Nanobody mutations against aldoketomutase

The target was aldoketomutase from Terrisporobacter, possibly a single domain of it.

Target sequence: MKFQWTTIQVTNLDNSLKFYKDLLGMKISRVIEGGNHQIVMLGEDDDAKIELIPISTASKENLGNGVSIGIAFKQLDDLVEKIKSKNIPVVGPITPMPDIRFFFVNDPDGYTIQLLDE

Starting nanobody, numbered sequentially along the chain: QVQLVESGGGVVQAGGSLRLSCAASGSLSGINILAWYRQAPGNVRRLVAAIFTVYNDINYEDSVRGRFTISRDNAENTVSLQMNSLKPEDTAIYYCNVDENPFPGRETSGSWGQGTQVTVSS

This is the structural model for those sequences.
Amino acid sequence: MKFQWTTIQVTNLDNSLKFYKDLLGMKISRVIEGGNHQIVMLGEDDDAKIELIPISTASKENLGNGVSIGIAFKQLDDLVEKIKSKNIPVVGPITPMPDIRFFFVNDPDGYTIQLLDE
Amino acid sequence: QVQLVESGGGVVQAGGSLRLSCAASGSLSGINILAWYRQAPGNVRRLVAAIFTVYNDINYEDSVRGRFTISRDNAENTVSLQMNSLKPEDTAIYYCNVDENPFPGRETSGSWGQGTQVTVSS
Repeated sequence: MKFQWTTIQVTNLDNSLKFYKDLLGMKISRVIEGGNHQIVMLGEDDDAKIELIPISTASKENLGNGVSIGIAFKQLDDLVEKIKSKNIPVVGPITPMPDIRFFFVNDPDGYTIQLLDE
Repeated sequence: QVQLVESGGGVVQAGGSLRLSCAASGSLSGINILAWYRQAPGNVRRLVAAIFTVYNDINYEDSVRGRFTISRDNAENTVSLQMNSLKPEDTAIYYCNVDENPFPGRETSGSWGQGTQVTVSS
């Protein structure tokens, strides 16, 4: 059994790609043409993916509830400083155990990302 | 829904102290985040201090670490922020936030107070 992907609905695909691809450095693994918009999958070939599905009508107030996505990075401190340098709020470090730390950042739609060490 | 009322804001000289208090209309049991945010003119609302009960952790913004102390009183249903060695850059509207959701920084999540002004003069 393998966890394959998590799907999130986004209000603006370009803004989401600026966050996940350009800021966080995630790889586009697949682009799926669907009707009048694209669906984008992010992640390395052998990793679980984040699937971005653009929506036409959903309220921003309903997005991001009840879910957080943990992503591990090799150079976490450098990434956190990059995010802070772009005036994006970062919360942390949170250290629930001596060998675990992470930071919180919100994507453009209010999804909470936990940034962890690899 | 918990309603929140902040108090303790005001005008203070640089180097002074203020204590903000946030009274909740109901029990704070089951709350995963107890926090103070601030918003300076022309800026986004940012976390100042938070108690993350799920993680047994307290987080402070770097610029206030060692000067500010967040605390809670379950018997009084209050969250407080002791602010020492105040600087002009601490001038902002301070907002109390409580949230059953363990994920911080979401304006559509949890309960928010109306804010209390803190002004630090040089």

All structures and outcomes here are predictions of the interface, and none was tested by experiment.

The first mutant, N59V+F103V, scored below the starting design. It put valine in place of a polar CDR2 residue and an aromatic CDR3 residue. Neither design could be placed reliably on the target, so no contacts explained the drop, and the start remained the incumbent.

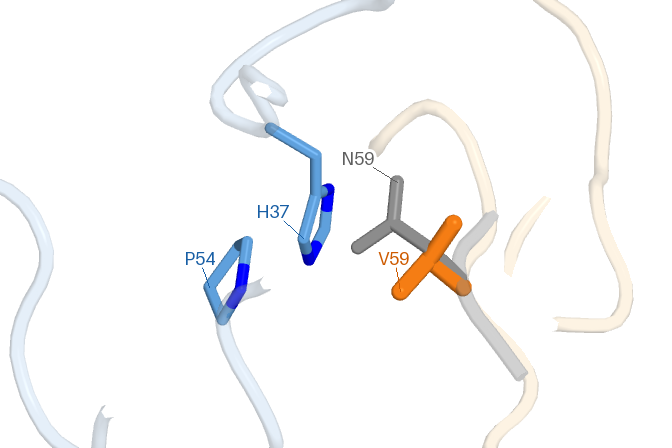
N59V near target His37 and Pro54, with the old binder overlaid on the new pose (old side chain gray, new orange, target residues blue). The close-ups each come from a single predicted structure, whose polar contacts are dashed; the description keeps to bonds found in a majority of the models.

F52V+P104W was computed to be unfavorable. It shrank a CDR2 side chain and replaced a rigid CDR3 proline with a bulky indole. The binding mode stayed uncertain, and the two effects could not be separated.

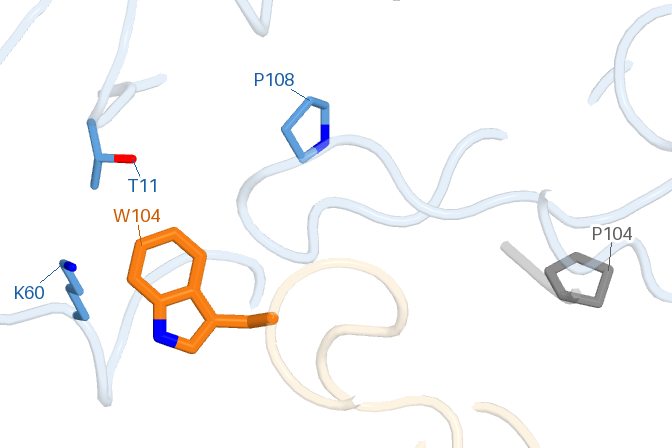
P104W with target Thr11, Lys60 and Pro108, the old binder overlaid on the new pose.

For F52N, the predicted effect was negative. A small amide replaced the CDR2 phenyl ring, but without a dependable pose, no particular contact could be blamed.

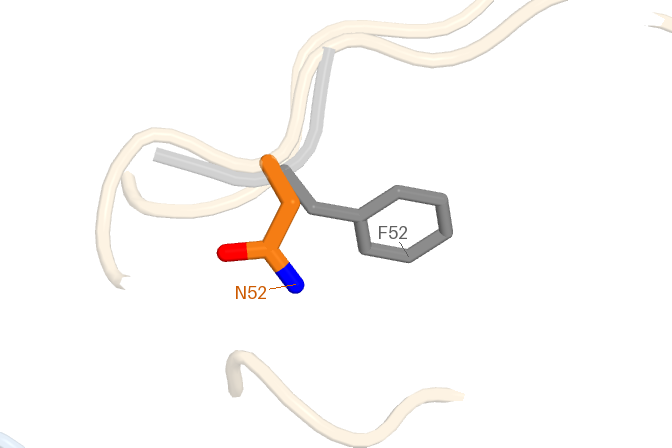
F52N, with the old binder overlaid and no target residue close enough to draw.

F103Y+T108S was inferior by the score. Both CDR3 mutations were conservative, one adding a hydroxyl and the other removing a methyl, and the nanobody still had no settled position.

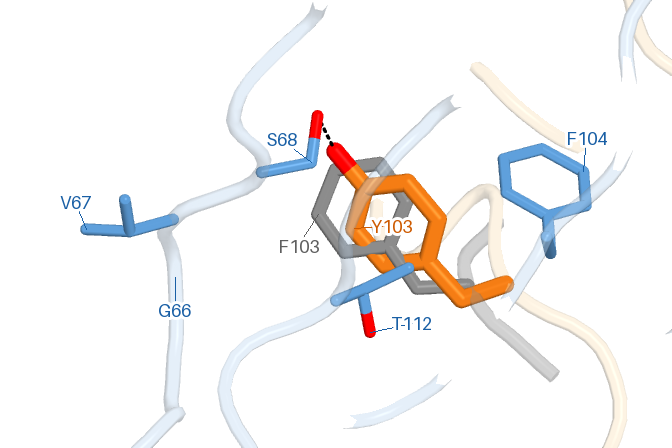
F103Y with target Gly66, Val67, Ser68, Phe104 and Thr112.

F52Q+Y55F scored below the incumbent. It made CDR2 more polar at position 52 and less polar at 55, again without a trustworthy interface to interpret.

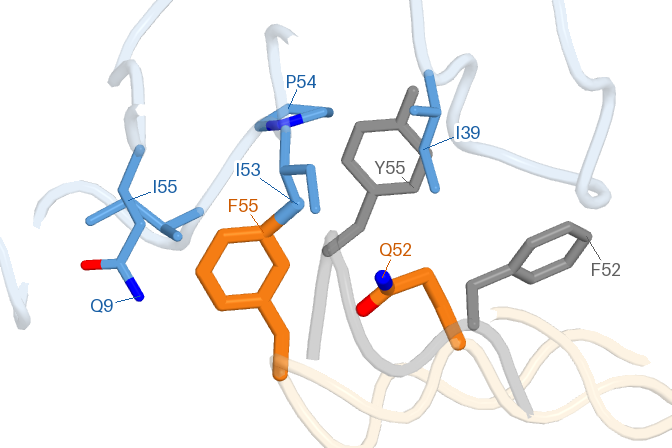
F52Q and Y55F with target Gln9, Ile39, Ile53, Pro54 and Ile55, the old binder overlaid.

F52V+R106N was predicted to weaken binding. The pair removed a ring from CDR2 and a positive charge from CDR3. Placement remained unresolved, leaving the cause unknown.

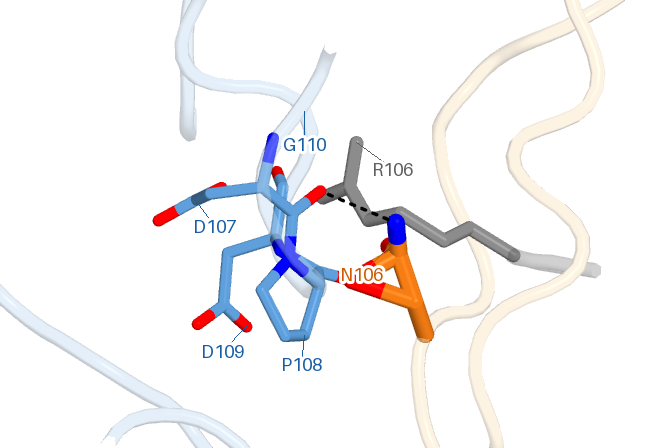
R106N with target Asp107, Pro108, Asp109 and Gly110, the old binder overlaid.

G105Y scored far above the start and became the incumbent. The nanobody now had a credible pose, with the new CDR3 tyrosine lying against target Pro89 and Val91. Glycine had offered no side chain to cover these nonpolar residues. The ring probably supplied an anchor, and losing a flexible glycine may also have steadied the loop.

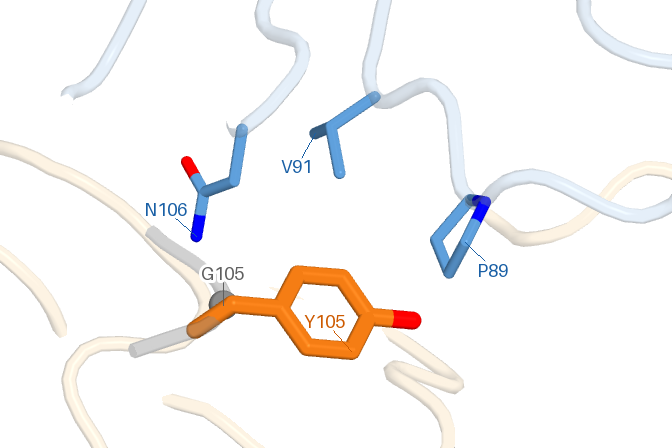
G105Y with target Pro89, Val91 and Asn106.

F103R was computed to be strongly unfavorable. In the incumbent, CDR3 Phe103 rested against target Val67, Ser68, Phe104 and Thr112, and with arginine the defined pose disappeared. This uncharged patch of strand and loop probably suited a flat hydrophobic ring better than a charge that is costly to bury.

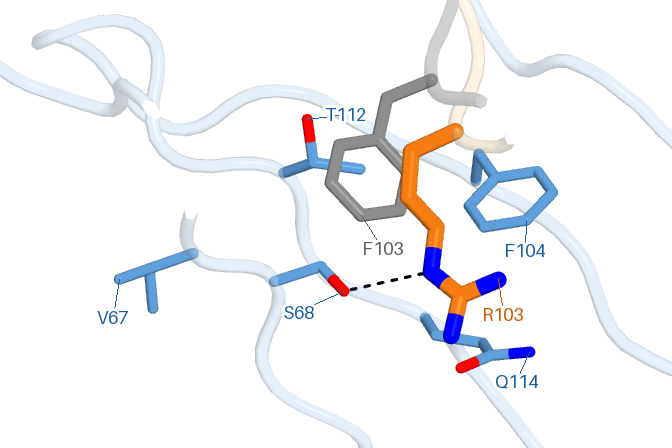
F103R with target Val67, Ser68, Phe104, Thr112 and Gln114.

F52Y was predicted to weaken binding greatly. The nanobody's Phe52 had sat among target Val91, Ile94 and Phe104, and adding a single hydroxyl left the complex without a reliable arrangement. The likely reason was that this hydrophobic cluster offered neither room nor a partner for a polar group.

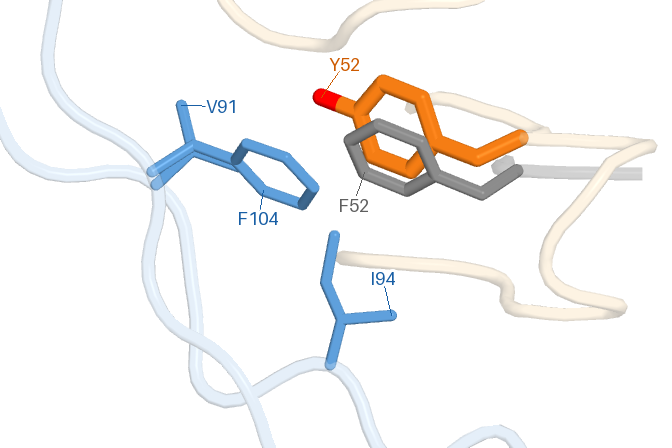
F52Y with target Val91, Ile94 and Phe104.

R106Y fell far below the incumbent in score. CDR3 Arg106 had touched target Gly64 and made hydrogen bonds to Asn65 and the backbone of Leu63, Gly64 and Gly110. The tyrosine mutant could not be positioned with confidence. A bulky, rigid ring may have fitted poorly among these loops, although the result could not distinguish that from the loss of the bonds.

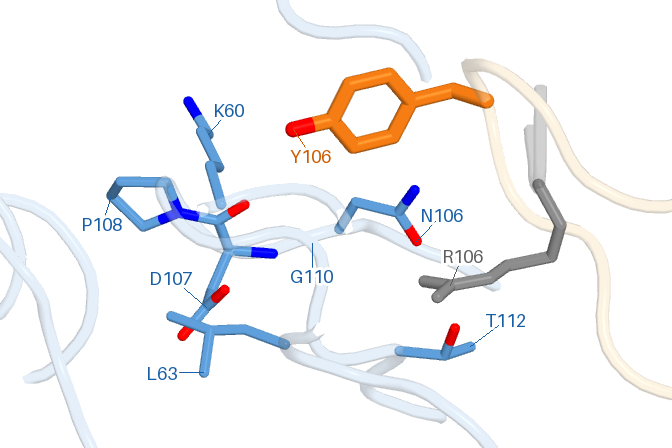
R106Y with target Lys60, Leu63, Asn106, Gly110 and Thr112, the mutant overlaid on the earlier pose.

T53P+R106S was superior by the score and took over as the incumbent, retaining Tyr105. CDR2 position 53 had no persistent target contact before or after. Ser106 gave up all of the arginine's interactions, while the nanobody's Phe103 gained a contact with target Gly66. The arginine's hydrogen bonds were thus dispensable here, which pointed to bulk as the trouble with tyrosine. Proline may have stiffened CDR2, or serine may have let CDR3 settle, but neither mutation was tried alone.

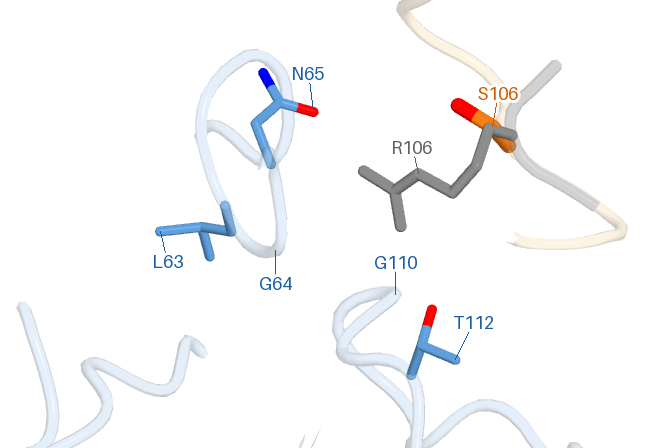
R106S with target Leu63, Gly64, Asn65, Gly110 and Thr112.

The predicted effect of F52W was negative. Tryptophan reached the same target residues as phenylalanine, Val91, Ile94 and Phe104. Elsewhere, however, nanobody Asn59 lost its contact with target Val91, and nanobody Phe103 lost target Gly66. The larger ring seemed to suit the site chemically while pushing other residues out of place.

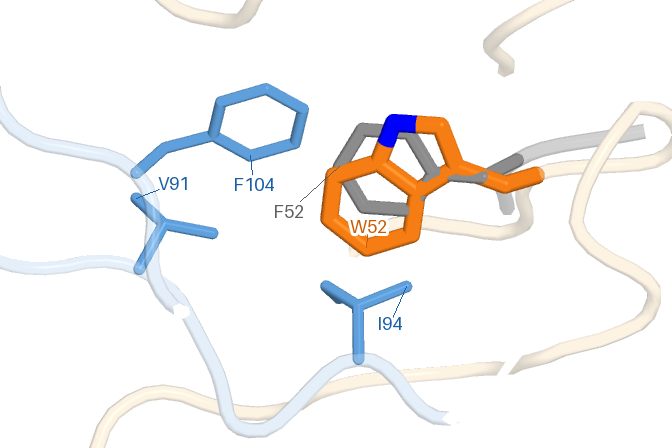
F52W with target Val91, Ile94 and Phe104.

T108G was inferior to the incumbent by the score. CDR3 Thr108 had leaned on target Glu61 and formed a hydrogen bond with Asn65, whereas glycine made no lasting contact. Removing the side chain probably loosened the hold on this polar target loop.

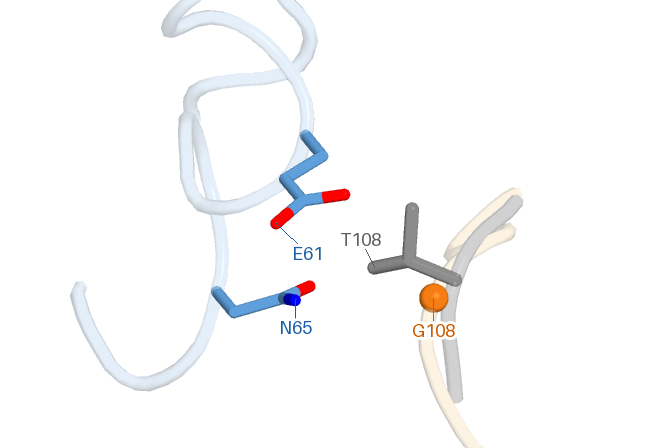
T108G with target Glu61 and Asn65.

P104L was computed to be highly unfavorable. The nanobody's Pro104 had nestled against target Val91 and Phe104, and with leucine no convincing pose remained. Since leucine is also hydrophobic, proline's compact shape probably mattered, or its restraint of the backbone between Phe103 and Tyr105.

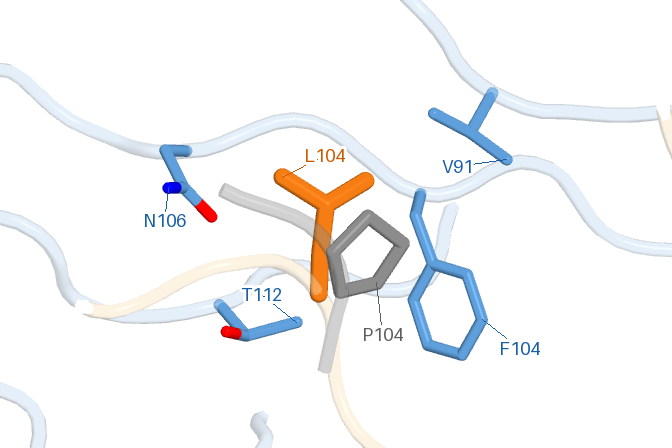
P104L with target Val91, Phe104, Asn106 and Thr112.

Y105L scored below the incumbent. Leucine kept the contacts with target Pro89 and Val91 and also reached target Asn106. However, framework Arg46 came away from target Pro89, CDR2 Phe52 from target Phe104, and CDR2 Asn59 from target Val91. The tyrosine ring apparently seated the whole nanobody better than a branched aliphatic side chain did.

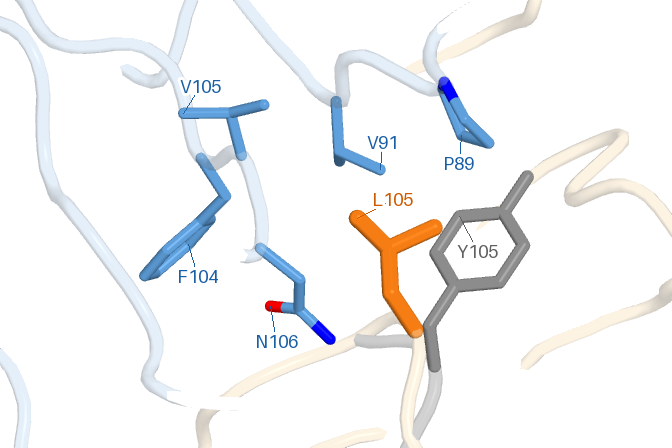
Y105L with target Pro89, Val91, Phe104, Val105 and Asn106.

N59F+T108S was predicted to strengthen binding and became the incumbent, keeping Pro53, Tyr105 and Ser106. In CDR2, Phe59 still met target Val91 and Gly92, but lacked the asparagine's contact with Ile94 and its hydrogen bond to the Gly92 backbone. In CDR3, Ser108 kept the bond to target Asn65 and exchanged packing against Glu61 for a hydrogen bond to its backbone. Nanobody Arg46 lost a hydrogen bond to target Asn87, and nanobody Phe103 lost target Gly66. The contacts did not clearly explain the gain. Better burial of Val91 or the new backbone bond may have helped, but neither mutation could be credited separately.

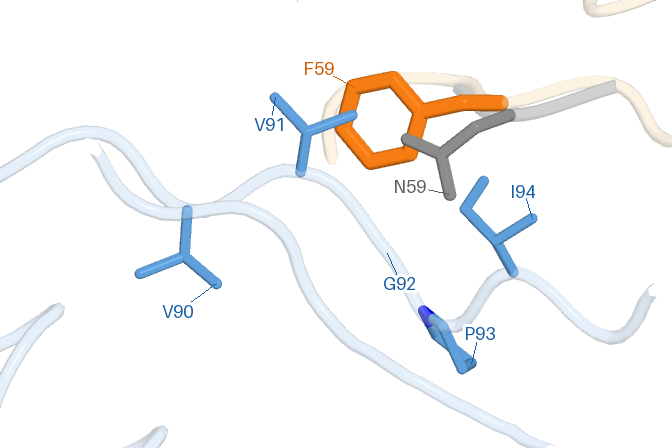
N59F with target Val90, Val91, Gly92, Pro93 and Ile94.

D57T+S108Y scored about level with the incumbent and was not kept. In CDR2, Thr57 preserved the aspartate's hydrogen bond to the backbone of target Thr95 and added contact with Ile94. Tyr108 traded the serine's hydrogen bonds for packing against target Lys60 and Glu61, and nanobody Phe103 regained target Gly66. The added packing may have offset the lost bonds.

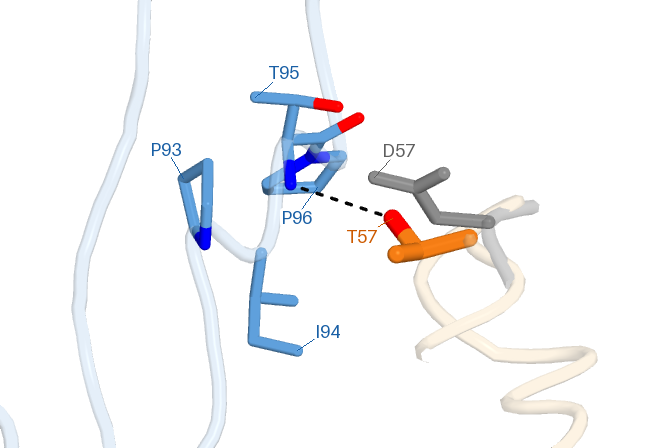
D57T with target Pro93, Ile94, Thr95 and Pro96.

The best design carried T53P+N59F+G105Y+R106S+T108S. It scored far above the start, although its predicted interface was only moderately confident.

Final sequence: QVQLVESGGGVVQAGGSLRLSCAASGSLSGINILAWYRQAPGNVRRLVAAIFPVYNDIFYEDSVRGRFTISRDNAENTVSLQMNSLKPEDTAIYYCNVDENPFPYSESSGSWGQGTQVTVSS

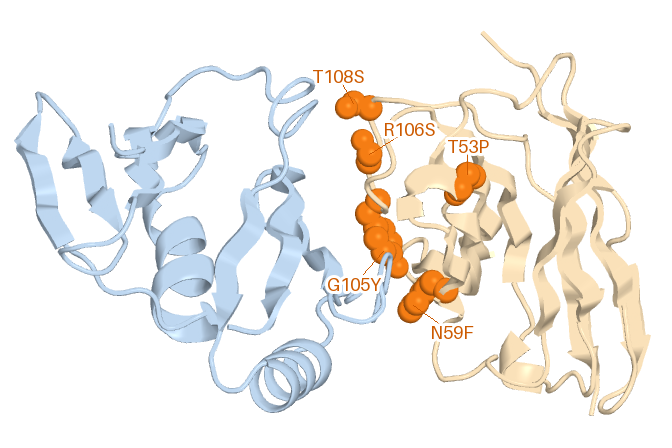
The final complex, with the target pale blue, the nanobody pale orange and side chains that differ from the start as orange spheres.

The predictions favored a binder that covered the target's hydrophobic surface around Pro89, Val91, Ile94 and Phe104 with closely fitting rings. In CDR3, that meant phenylalanine at 103, proline at 104 and tyrosine at 105, where replacing glycine gave the largest gain. In CDR2, it meant phenylalanine at 52, accompanied by Phe59 and by Tyr55, which lay against target Ile94, Pro96, Phe102 and Phe104. Framework Leu47 also touched target Val91.

Polar contacts lined the edges of the model. Nanobody Asp57 bonded to the target's Thr95 backbone, Arg46 to its Asn87 backbone and Ser108 to its Glu61 backbone and Asn65, while Asp62 formed a salt bridge with target Lys84. Binder position 108 appeared to need a side chain that reached the target loop, and 106 accepted a small serine, at least alongside Pro53. The predictions disfavored polar or larger replacements at 52, a charge at 103, leucine at 104 or 105, a bulky ring at 106, and glycine at 105 or 108.